# Fitting a minibinder to a MafI family immunity protein

How does a small protein cover an oily patch surrounded by negative charge? Nonpolar side chains gain from leaving water, but carboxylates pay for it unless they find polar partners. This is the problem posed by a largely helical site on our target, a MafI family immunity protein from Actinomycetes.

Target sequence: MERAYEEIAGVLRGLLVRLDDRLPDMDVTLIDEFIDVNELGLALEQLADVLSEDEQPLTAEERADMLALVDVMQMGDRVSQALRCCPEK

Starting minibinder, 74 residues: MLEKALKMFEEIIKKISSFLGEPPPGAVVIDLPIDDDDPNSKYVQRFNFITKVEKDENGEYIVIPKIFSSIRRA

A model of the two together, with the target as the first chain:
């Protein structure tokens, strides 16, 4: 259980690095803070919300990685719905 | 809007800490309507309270929030 959490946090931090150029600095800081306090769901939701509001392009791999986290954490539809606003890169 | 969000945050923390006996959450998100008079508003002011939880010298939880605010689509 603790091991799965650390793996999810690692994947999420990797995504944050890969997407850094498409995120305002304040949002990167906020997402990092969410991860630091073990609020991984909020971190992923914040990431998706920011990308979708700015309509940032995502590769199929980036989209799939975020949706895999949704599945692993058993999250609702919010992230997948938000990502529909992001064009294909 | 900040005063209202702070009051709601304090109420959430008190309820969790005193009633449930649990440590406070690491973060709290509060969305407040931008315009109370416009029911068609699609935007909220989002307050993100990041909490660092410590125990004081009496063993009581201390919550020290870091606050982020933004405008988000509802």
């Amino acid at each position: 259980m603790e091991r799965a959490y650390e793996e999810i946090a690692g994947v999420l931090r990797g995504l944050l690095v890969r997407l850094d150029d498409r995120l305002p600095d304040m949002d990167v800081t906020l997402i990092d803070e969410f991860i630091d306090v073990n609020e991984l769901g909020l971190a992923l939701e914040q990431l998706a919300d920011v990308l979708s509001e700015d309509e940032q392009p995502l590769t199929a791999e980036e989209r799939a990685d975020m949706l895999a986290l949704v599945d692993v954490m058993q999250m609702g539809d919010r992230v997948s719905q938000a990502l529909r606003c992001c064009p294909e890169k | 809007m900040l005063e209202k969000a702070l009051k709601m945050f304090e109420e959430i923390i008190k309820k969790i800490s005193s009633f449930l006996g649990e440590p406070p959450p690491g973060a709290v998100v509060i969305d407040l309507p931008i315009d109370d008079d416009d029911p068609n508003s699609k935007y909220v002011q989002r307050f993100n309270f990041i909490t660092k939880v410590e125990k004081d010298e009496n063993g009581e939880y201390i919550v020290i929030p870091k606050i982020f605010s933004s405008i988000r689509r509802a």

Every structure and outcome here is computed rather than measured, with designs compared by how their predicted interfaces score.

At the start, the binder's Ala27 and Val29 (strand 1), Asn48 and Ile50 (strand 2) and Phe68 (strand 5) together cover the target's Leu30, Phe34, Val37 and Leu42. Around them, the binder's Arg46, Lys66 and Arg72 pair with the target's Asp49, Glu33 and Glu53, respectively. Each candidate is made by editing the current lead, the best binder so far, and its edits are kept only if it comes out ahead.

## A27I, V29L and F68M

What happens when three nonpolar side chains change shape? The candidate falls far behind in the prediction. In the current lead, Ala27 lies against the target's Phe34 and Glu39, Val29 against its Leu42, and Phe68 against its Thr29, Leu30 and Glu33. The replacements cannot be placed reliably, but the loss suggests that fit matters as well as oiliness.

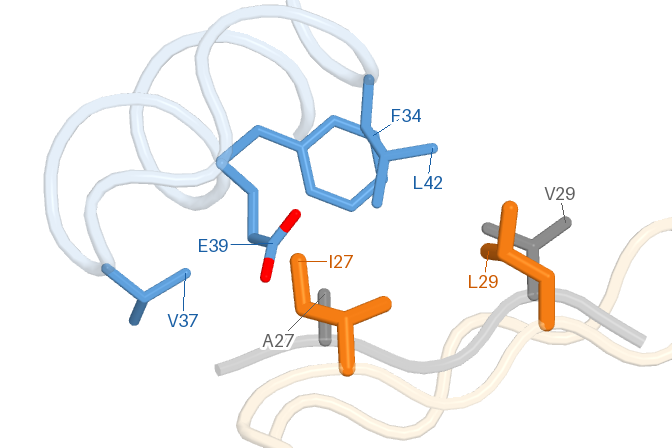
A27I and V29L are shown with target Phe34, Val37, Glu39 and Leu42, with old side chains gray, new ones orange and target residues blue. Only one of the repeated predictions is pictured each time, with dashes for its possible hydrogen bonds; the text counts only contacts that most of the models share.

## R46K, T51H and K66D

How does a charge reversal on strand 5 fare alongside two edits on strand 2? Predicted binding is far weaker, and the binding arrangement becomes uncertain. Aspartate replaces the lysine that pairs with target Glu33, plausibly turning attraction into repulsion. The other edits may contribute, since Arg46 bridges to target Asp49 and Thr51 grazes target Val37.

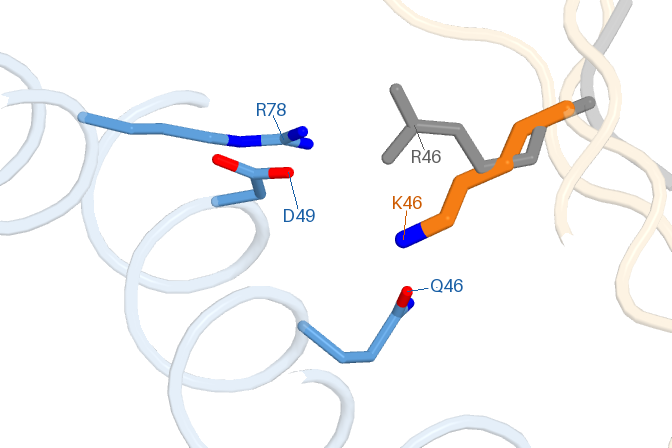
R46K is overlaid on the earlier pose, near target Gln46, Asp49 and Arg78.

## K66Y and R73F

Can aromatic rings replace two positive charges on strand 5? This candidate is far inferior by the score, with no dependable placement. Tyrosine cannot reproduce the salt bridge from Lys66 to target Glu33. Arg73 hydrogen-bonds to target Glu53 through the backbone, which phenylalanine could also do, although it removes another charge suited to this acidic surface.

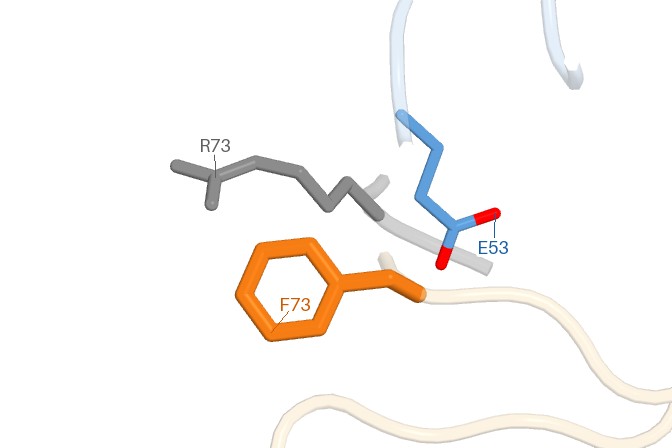
R73F appears beside target Glu53.

## R46K, K66Y and R73K

What if that tyrosine comes with two swaps of arginine for lysine? The design again lands far behind in the prediction, its contacts unresolved. Positive charge remains available for target Asp49 and Glu53, while target Glu33 loses its partner. Suspicion falls on the loss of Lys66, though that edit is never tested alone.

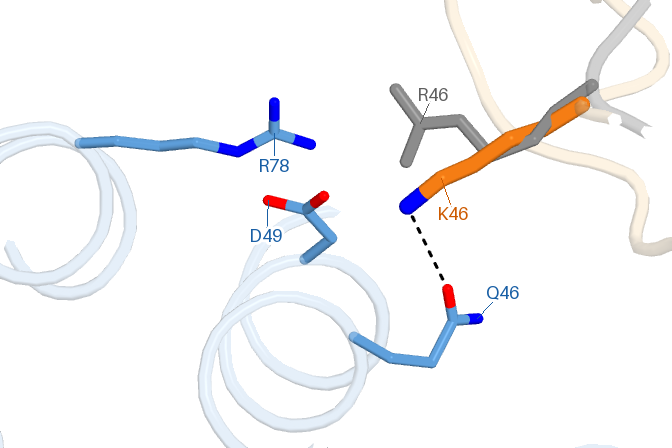
R46K is drawn with target Gln46, Asp49 and Arg78.

## N48I and R72Y

What do less polar side chains do on strands 2 and 5? The prediction is about level, so the current lead stays. Ile48 covers target Leu30 and Phe34 as asparagine does. Tyr72 gives up the salt bridge to target Glu53, instead hydrogen-bonding to the target's Asp27 and Gln46 and resting on its Asp49 and Val50. Binder Lys52 also reaches target Val37. These gains may offset the lost ion pair.

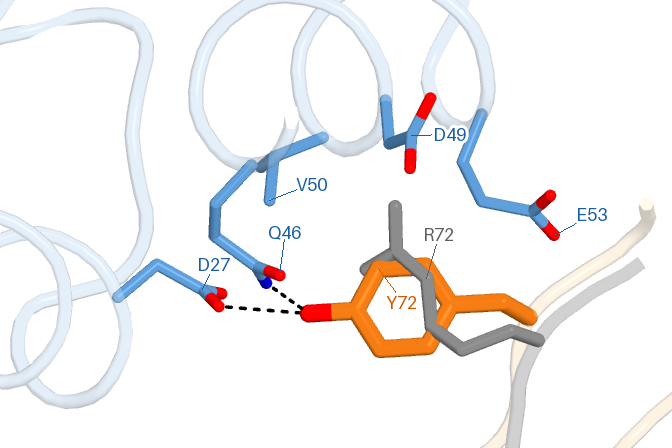
R72Y is shown among target Asp27, Gln46, Asp49, Val50 and Glu53.

## A27W, K66V, R72K and R73G

How does a tryptophan on strand 1 combine with three smaller residues on strand 5? The candidate is predicted to bind far more weakly and cannot be positioned with confidence. Tryptophan may crowd the space Ala27 occupies against target Phe34 and Glu39. The other edits remove the charge paired with target Glu33 and alter both partners of target Glu53.

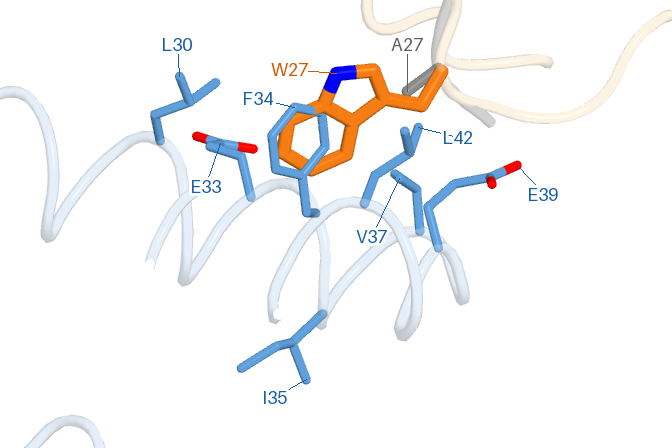
A27W is superimposed on the earlier pose, with target residues including Phe34, Val37, Glu39 and Leu42.

## I50R and F68W

Does the site accept a new charge on strand 2 and a larger ring on strand 5? By the score, the result is far inferior. Ile50 sits among the target's Leu30, Glu33, Phe34 and Val37, and Phe68 shares the first two. The new geometry is unclear, but burying arginine in this mostly nonpolar patch is probably costly, and tryptophan may not fit.

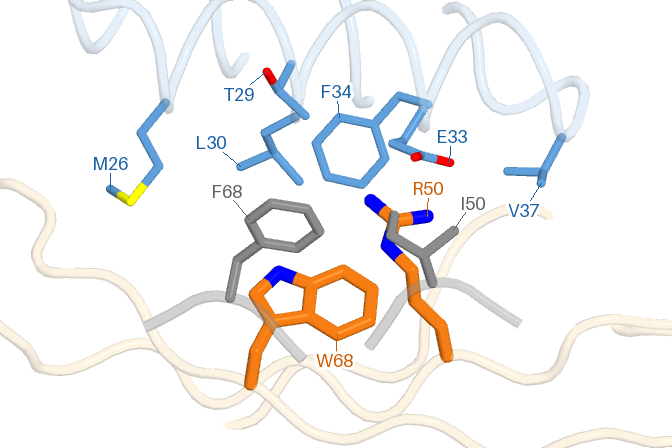
I50R and F68W are laid onto the earlier pose near target Thr29, Leu30, Glu33, Phe34 and Val37.

## R46S and F68L

What comes of trimming two large side chains? Modelled binding is much weaker, with no trustworthy arrangement to inspect. Serine removes the like charge near target Arg78, but also the salt bridge to target Asp49. Leucine lacks the flat face that Phe68 presents to target Thr29, Leu30 and Glu33. Either loss could be responsible.

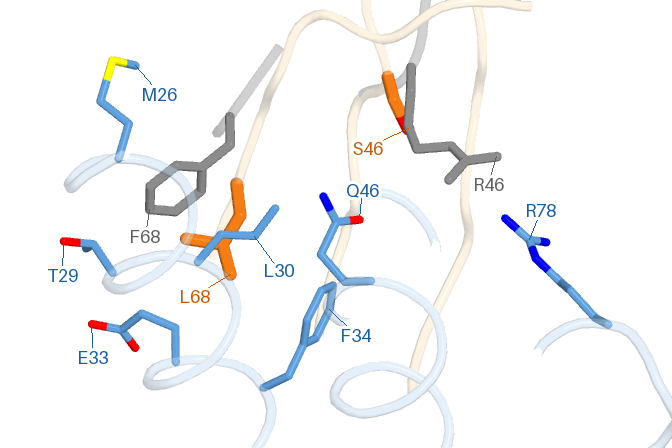
F68L and R46S appear with target residues including Thr29, Leu30, Glu33 and Arg78.

## N48S and R72K

And if two side chains shrink while keeping their polarity and charge? The score is essentially unchanged, and neither edit is kept. Ser48 holds on to target Phe34 but loses target Leu30. Lys72 moves the salt bridge from the target's Glu53 to its Asp49 and hydrogen-bonds to its Gln46, while binder Lys66 adds packing against target Glu33. Binder positions 48 and 72 again look adaptable.

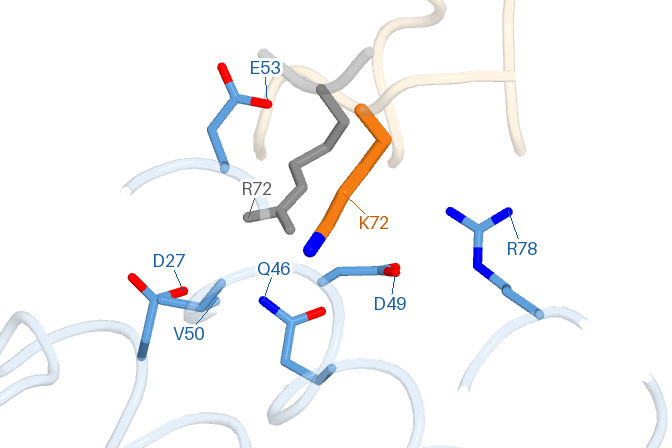
R72K is drawn among target Asp27, Gln46, Asp49, Val50, Glu53 and Arg78.

## A27R and I50N

Can polar residues stand in for nonpolar ones on strands 1 and 2? The candidate comes out far behind in the prediction, and its contacts cannot be assigned. Both original residues cover target Phe34. Arginine might in principle pair with target Glu39, but its bulk and the loss of the Ile50 hydrocarbon surface may outweigh any attraction.

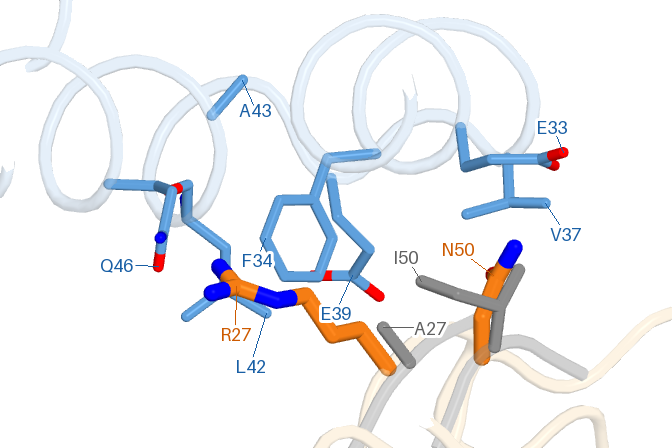
A27R and I50N are overlaid on the earlier pose near target Glu33, Phe34, Val37, Glu39 and Leu42.

## N48Y, I50L, F68Y and I71L

What about two tyrosines and two leucines? The design is inferior by the score, a plain loss though smaller than the earlier ones. Asn48, Ile50 and Phe68 all meet target Leu30, whereas Ile71 only brushes target Glu53. An extra ring and new hydroxyls could disturb the shared packing, but no reliable structure confirms this.

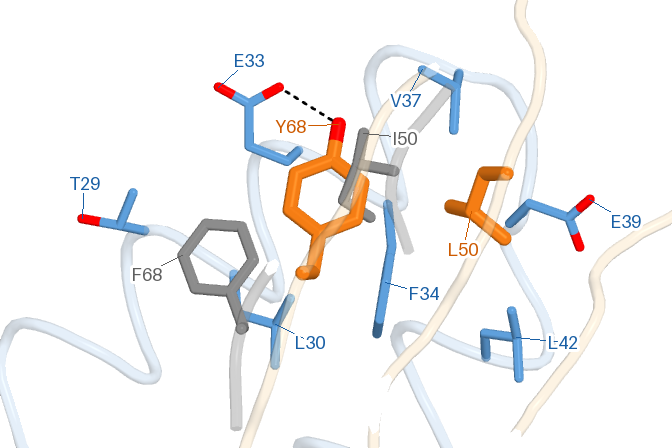
F68Y and I50L are shown with target residues including Thr29, Leu30, Glu33, Phe34 and Val37.

## P39D, I50L, T51I and S69E

How does I50L fare with an isoleucine next door and two added acids? Predicted binding is about the same, and the current lead is retained. Leu50 keeps the target's Glu33 and Phe34 but loses its Leu30 and Val37. Ile51 loses a glancing contact with target Val37, Glu69 skims target Met26 as serine does, and binder loop position 39 still has no steady partner. Leucine therefore seems tolerable, at least in this company.

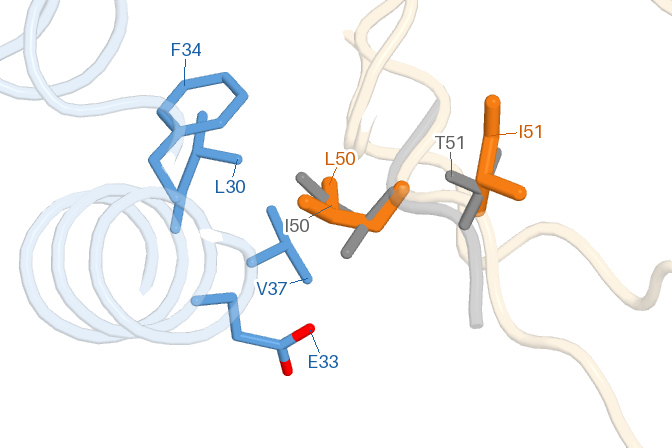
I50L and T51I appear with target Leu30, Glu33, Phe34 and Val37.

## M8I and P24V

What follows from branched side chains in helix 1 and a loop? The candidate is predicted to bind more tightly and becomes the current lead. Neither position contacts the target steadily, before or after. Elsewhere, binder Pro25 and Lys52 settle against target Val37, and Ala27 gains a backbone hydrogen bond to target Glu39. Replacing Pro24 may let the neighbouring backbone adjust, but its effect cannot be separated from that of M8I.

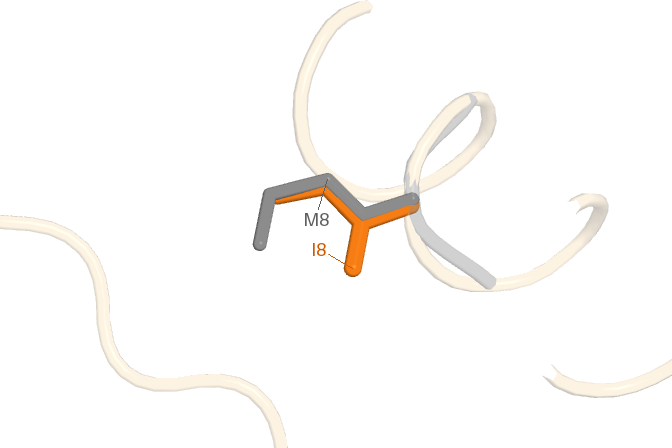
M8I is shown with no target residue near enough to draw.

## R46Q, I50F and R73Y

How does the site respond to two more rings and two fewer charges? The prediction puts this candidate far behind, without a settled position. Glutamine cannot keep the Arg46 salt bridge to target Asp49, and tyrosine replaces an arginine lying against target Glu53. Phenylalanine may also be too broad for the place Ile50 fills among target Leu30, Phe34 and Val37.

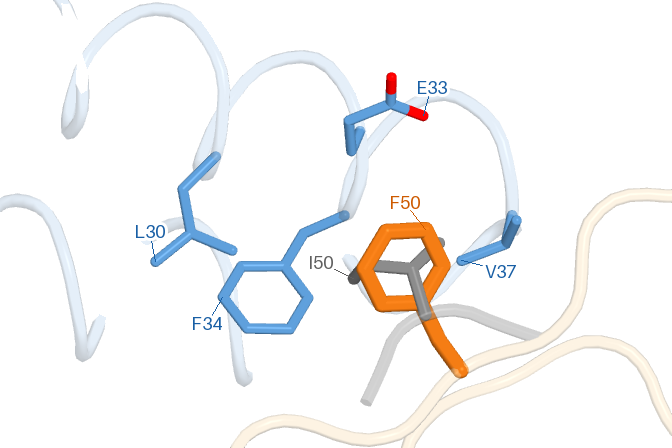
I50F is superimposed on the earlier pose beside target Leu30, Glu33, Phe34 and Val37.

## A27N, R46N, T51Y and R72K

What do two asparagines, a tyrosine and a lysine bring to the strands? Binding is expected to be far weaker, and the new contacts are uncertain. In the current lead, Arg72 bridges to target Asp27 and Glu53, and Thr51 grazes target Val37. Since R72K is tolerated in an earlier candidate, likelier causes are enlarging Ala27 against target Phe34 and Glu39 or losing the Arg46 pairing with target Asp49.

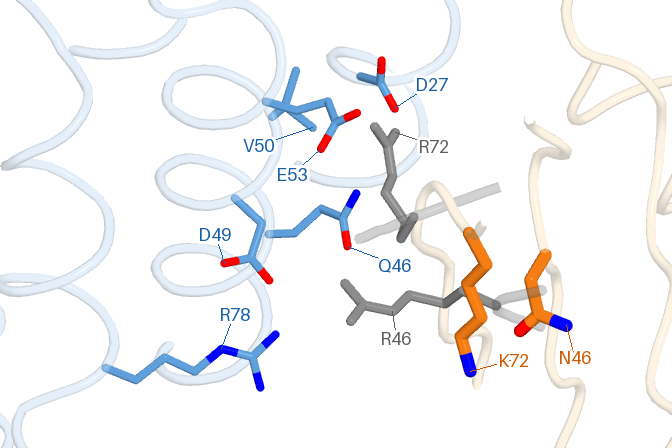
R72K and R46N are drawn with target Asp27, Gln46, Asp49, Val50, Glu53 and Arg78.

## S18E, T51V, E54K and I64N

What of edits spread over helix 1, strands 2 and 3, and a loop? This design is superior by the score, and all four carry forward. Val51, similar in shape to threonine, still only brushes target Val37, and the other three positions have no steady target partner. Binder Pro25 even loses its packing against target Val37. The contacts do not explain the gain.

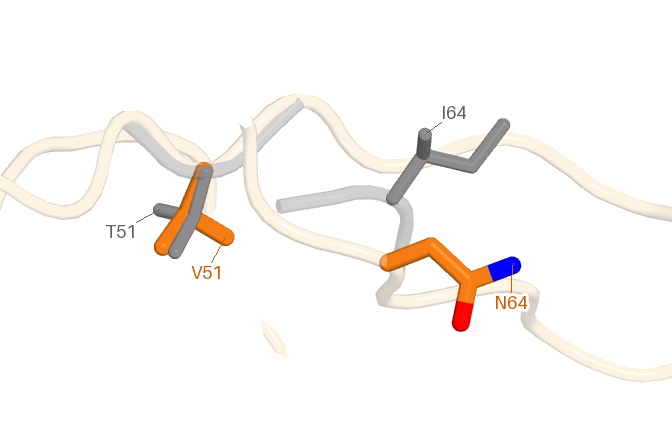
T51V and I64N appear with no target residue close enough to include.

## G26V, K66Y and S70F

Is there room for more bulk on strands 1 and 5? The candidate is predicted to bind much more weakly, with no credible placement. Gly26 lightly touches target Val37 and Glu39, and Ser70 skims target Met26, so larger residues might collide there. Tyrosine also removes the Lys66 salt bridge to target Glu33 once more.

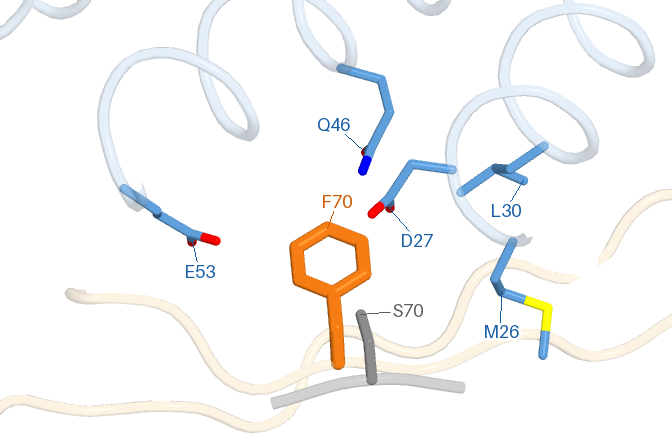
S70F is shown with target Met26, Asp27, Leu30, Gln46 and Glu53.

## I16R, K42P and V63I

How do an arginine in helix 1 and two loop edits fare? They come out ahead in the prediction and join the current lead. None of these positions holds a steady target contact in either design. Binder Pro25 regains target Val37, while Arg72 loses its salt bridge to target Asp27 and Arg73 its backbone hydrogen bond to target Glu53. Proline might stiffen its loop, but the contacts leave the gain unexplained.

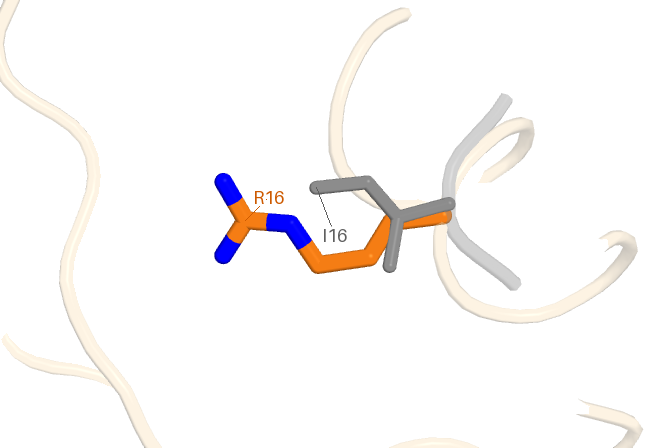
I16R is pictured without target residues, as none lies close enough.

## P25L, G26A, N48F and R72E

What happens when three edits add hydrocarbon and a fourth reverses a charge? The result is far inferior by the score, its geometry is unreliable, and the edits are dropped. Arg72 now pairs with target Asp49 and Glu53, both of which would probably repel glutamate. Changing Pro25 and Gly26 beside target Val37, or adding a ring against target Leu30 and Phe34, may contribute.

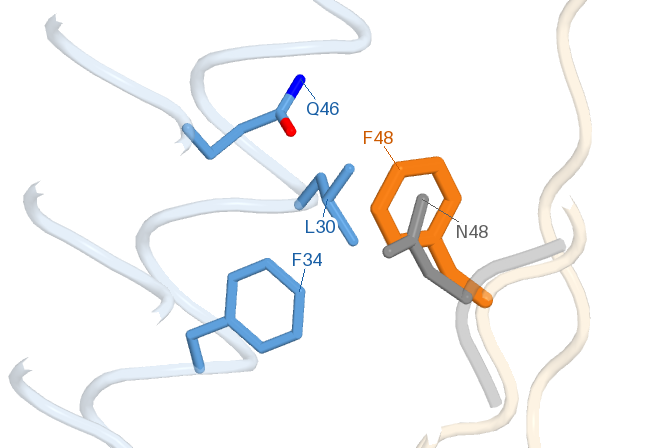
N48F appears beside target Leu30, Phe34 and Gln46.

## The final design and what the target wants

The best design carries M8I, I16R, S18E, P24V, K42P, T51V, E54K, V63I and I64N. It comes out far ahead of the start in the prediction, with a moderately confident interface.

Final sequence: MLEKALKIFEEIIKKRSEFLGEPVPGAVVIDLPIDDDDPNSPYVQRFNFIVKVKKDENGEYIINPKIFSSIRRA

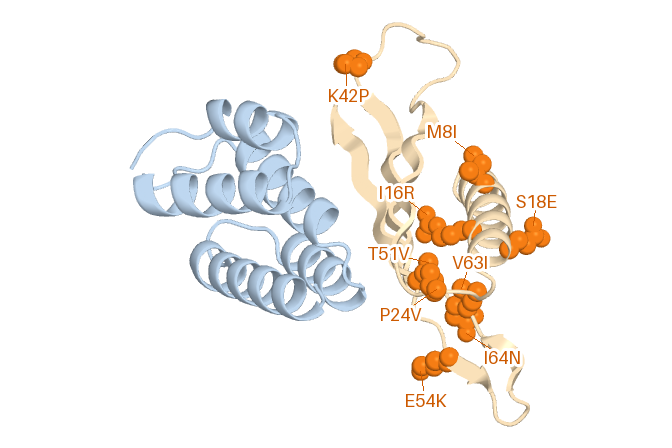
The final complex shows the target in pale blue and the binder in pale orange, with side chains that differ from the start as orange spheres.

The predictions favor a closely fitted, mostly nonpolar centre. On the binder, that means small Ala27 against target Phe34 and Glu39, Val29 against target Leu42, an aliphatic residue such as Ile50 among target Leu30, Phe34 and Val37, and the Phe68 ring over target Thr29, Leu30 and Glu33. Binder Pro25 and Lys52 add cover for target Val37.

Around this centre they favor positive charge, with Lys52 and Lys66 facing target Glu33 and Arg72 facing target Asp49 and Glu53. Every candidate that replaces Arg46 falls far behind, although its salt bridge is absent from the final model and it remains near target Arg78. In the pairs tried, binder position 48 accepts isoleucine or serine, and position 72 tyrosine or lysine.

The predictions disfavor combinations that enlarge Ala27, make Ile50 polar or aromatic, replace Phe68 or Lys66, or put an acid at binder position 72. These are inferences, because the edits come in groups. Every predicted gain leaves the main contact residues in place and changes the scaffold around them.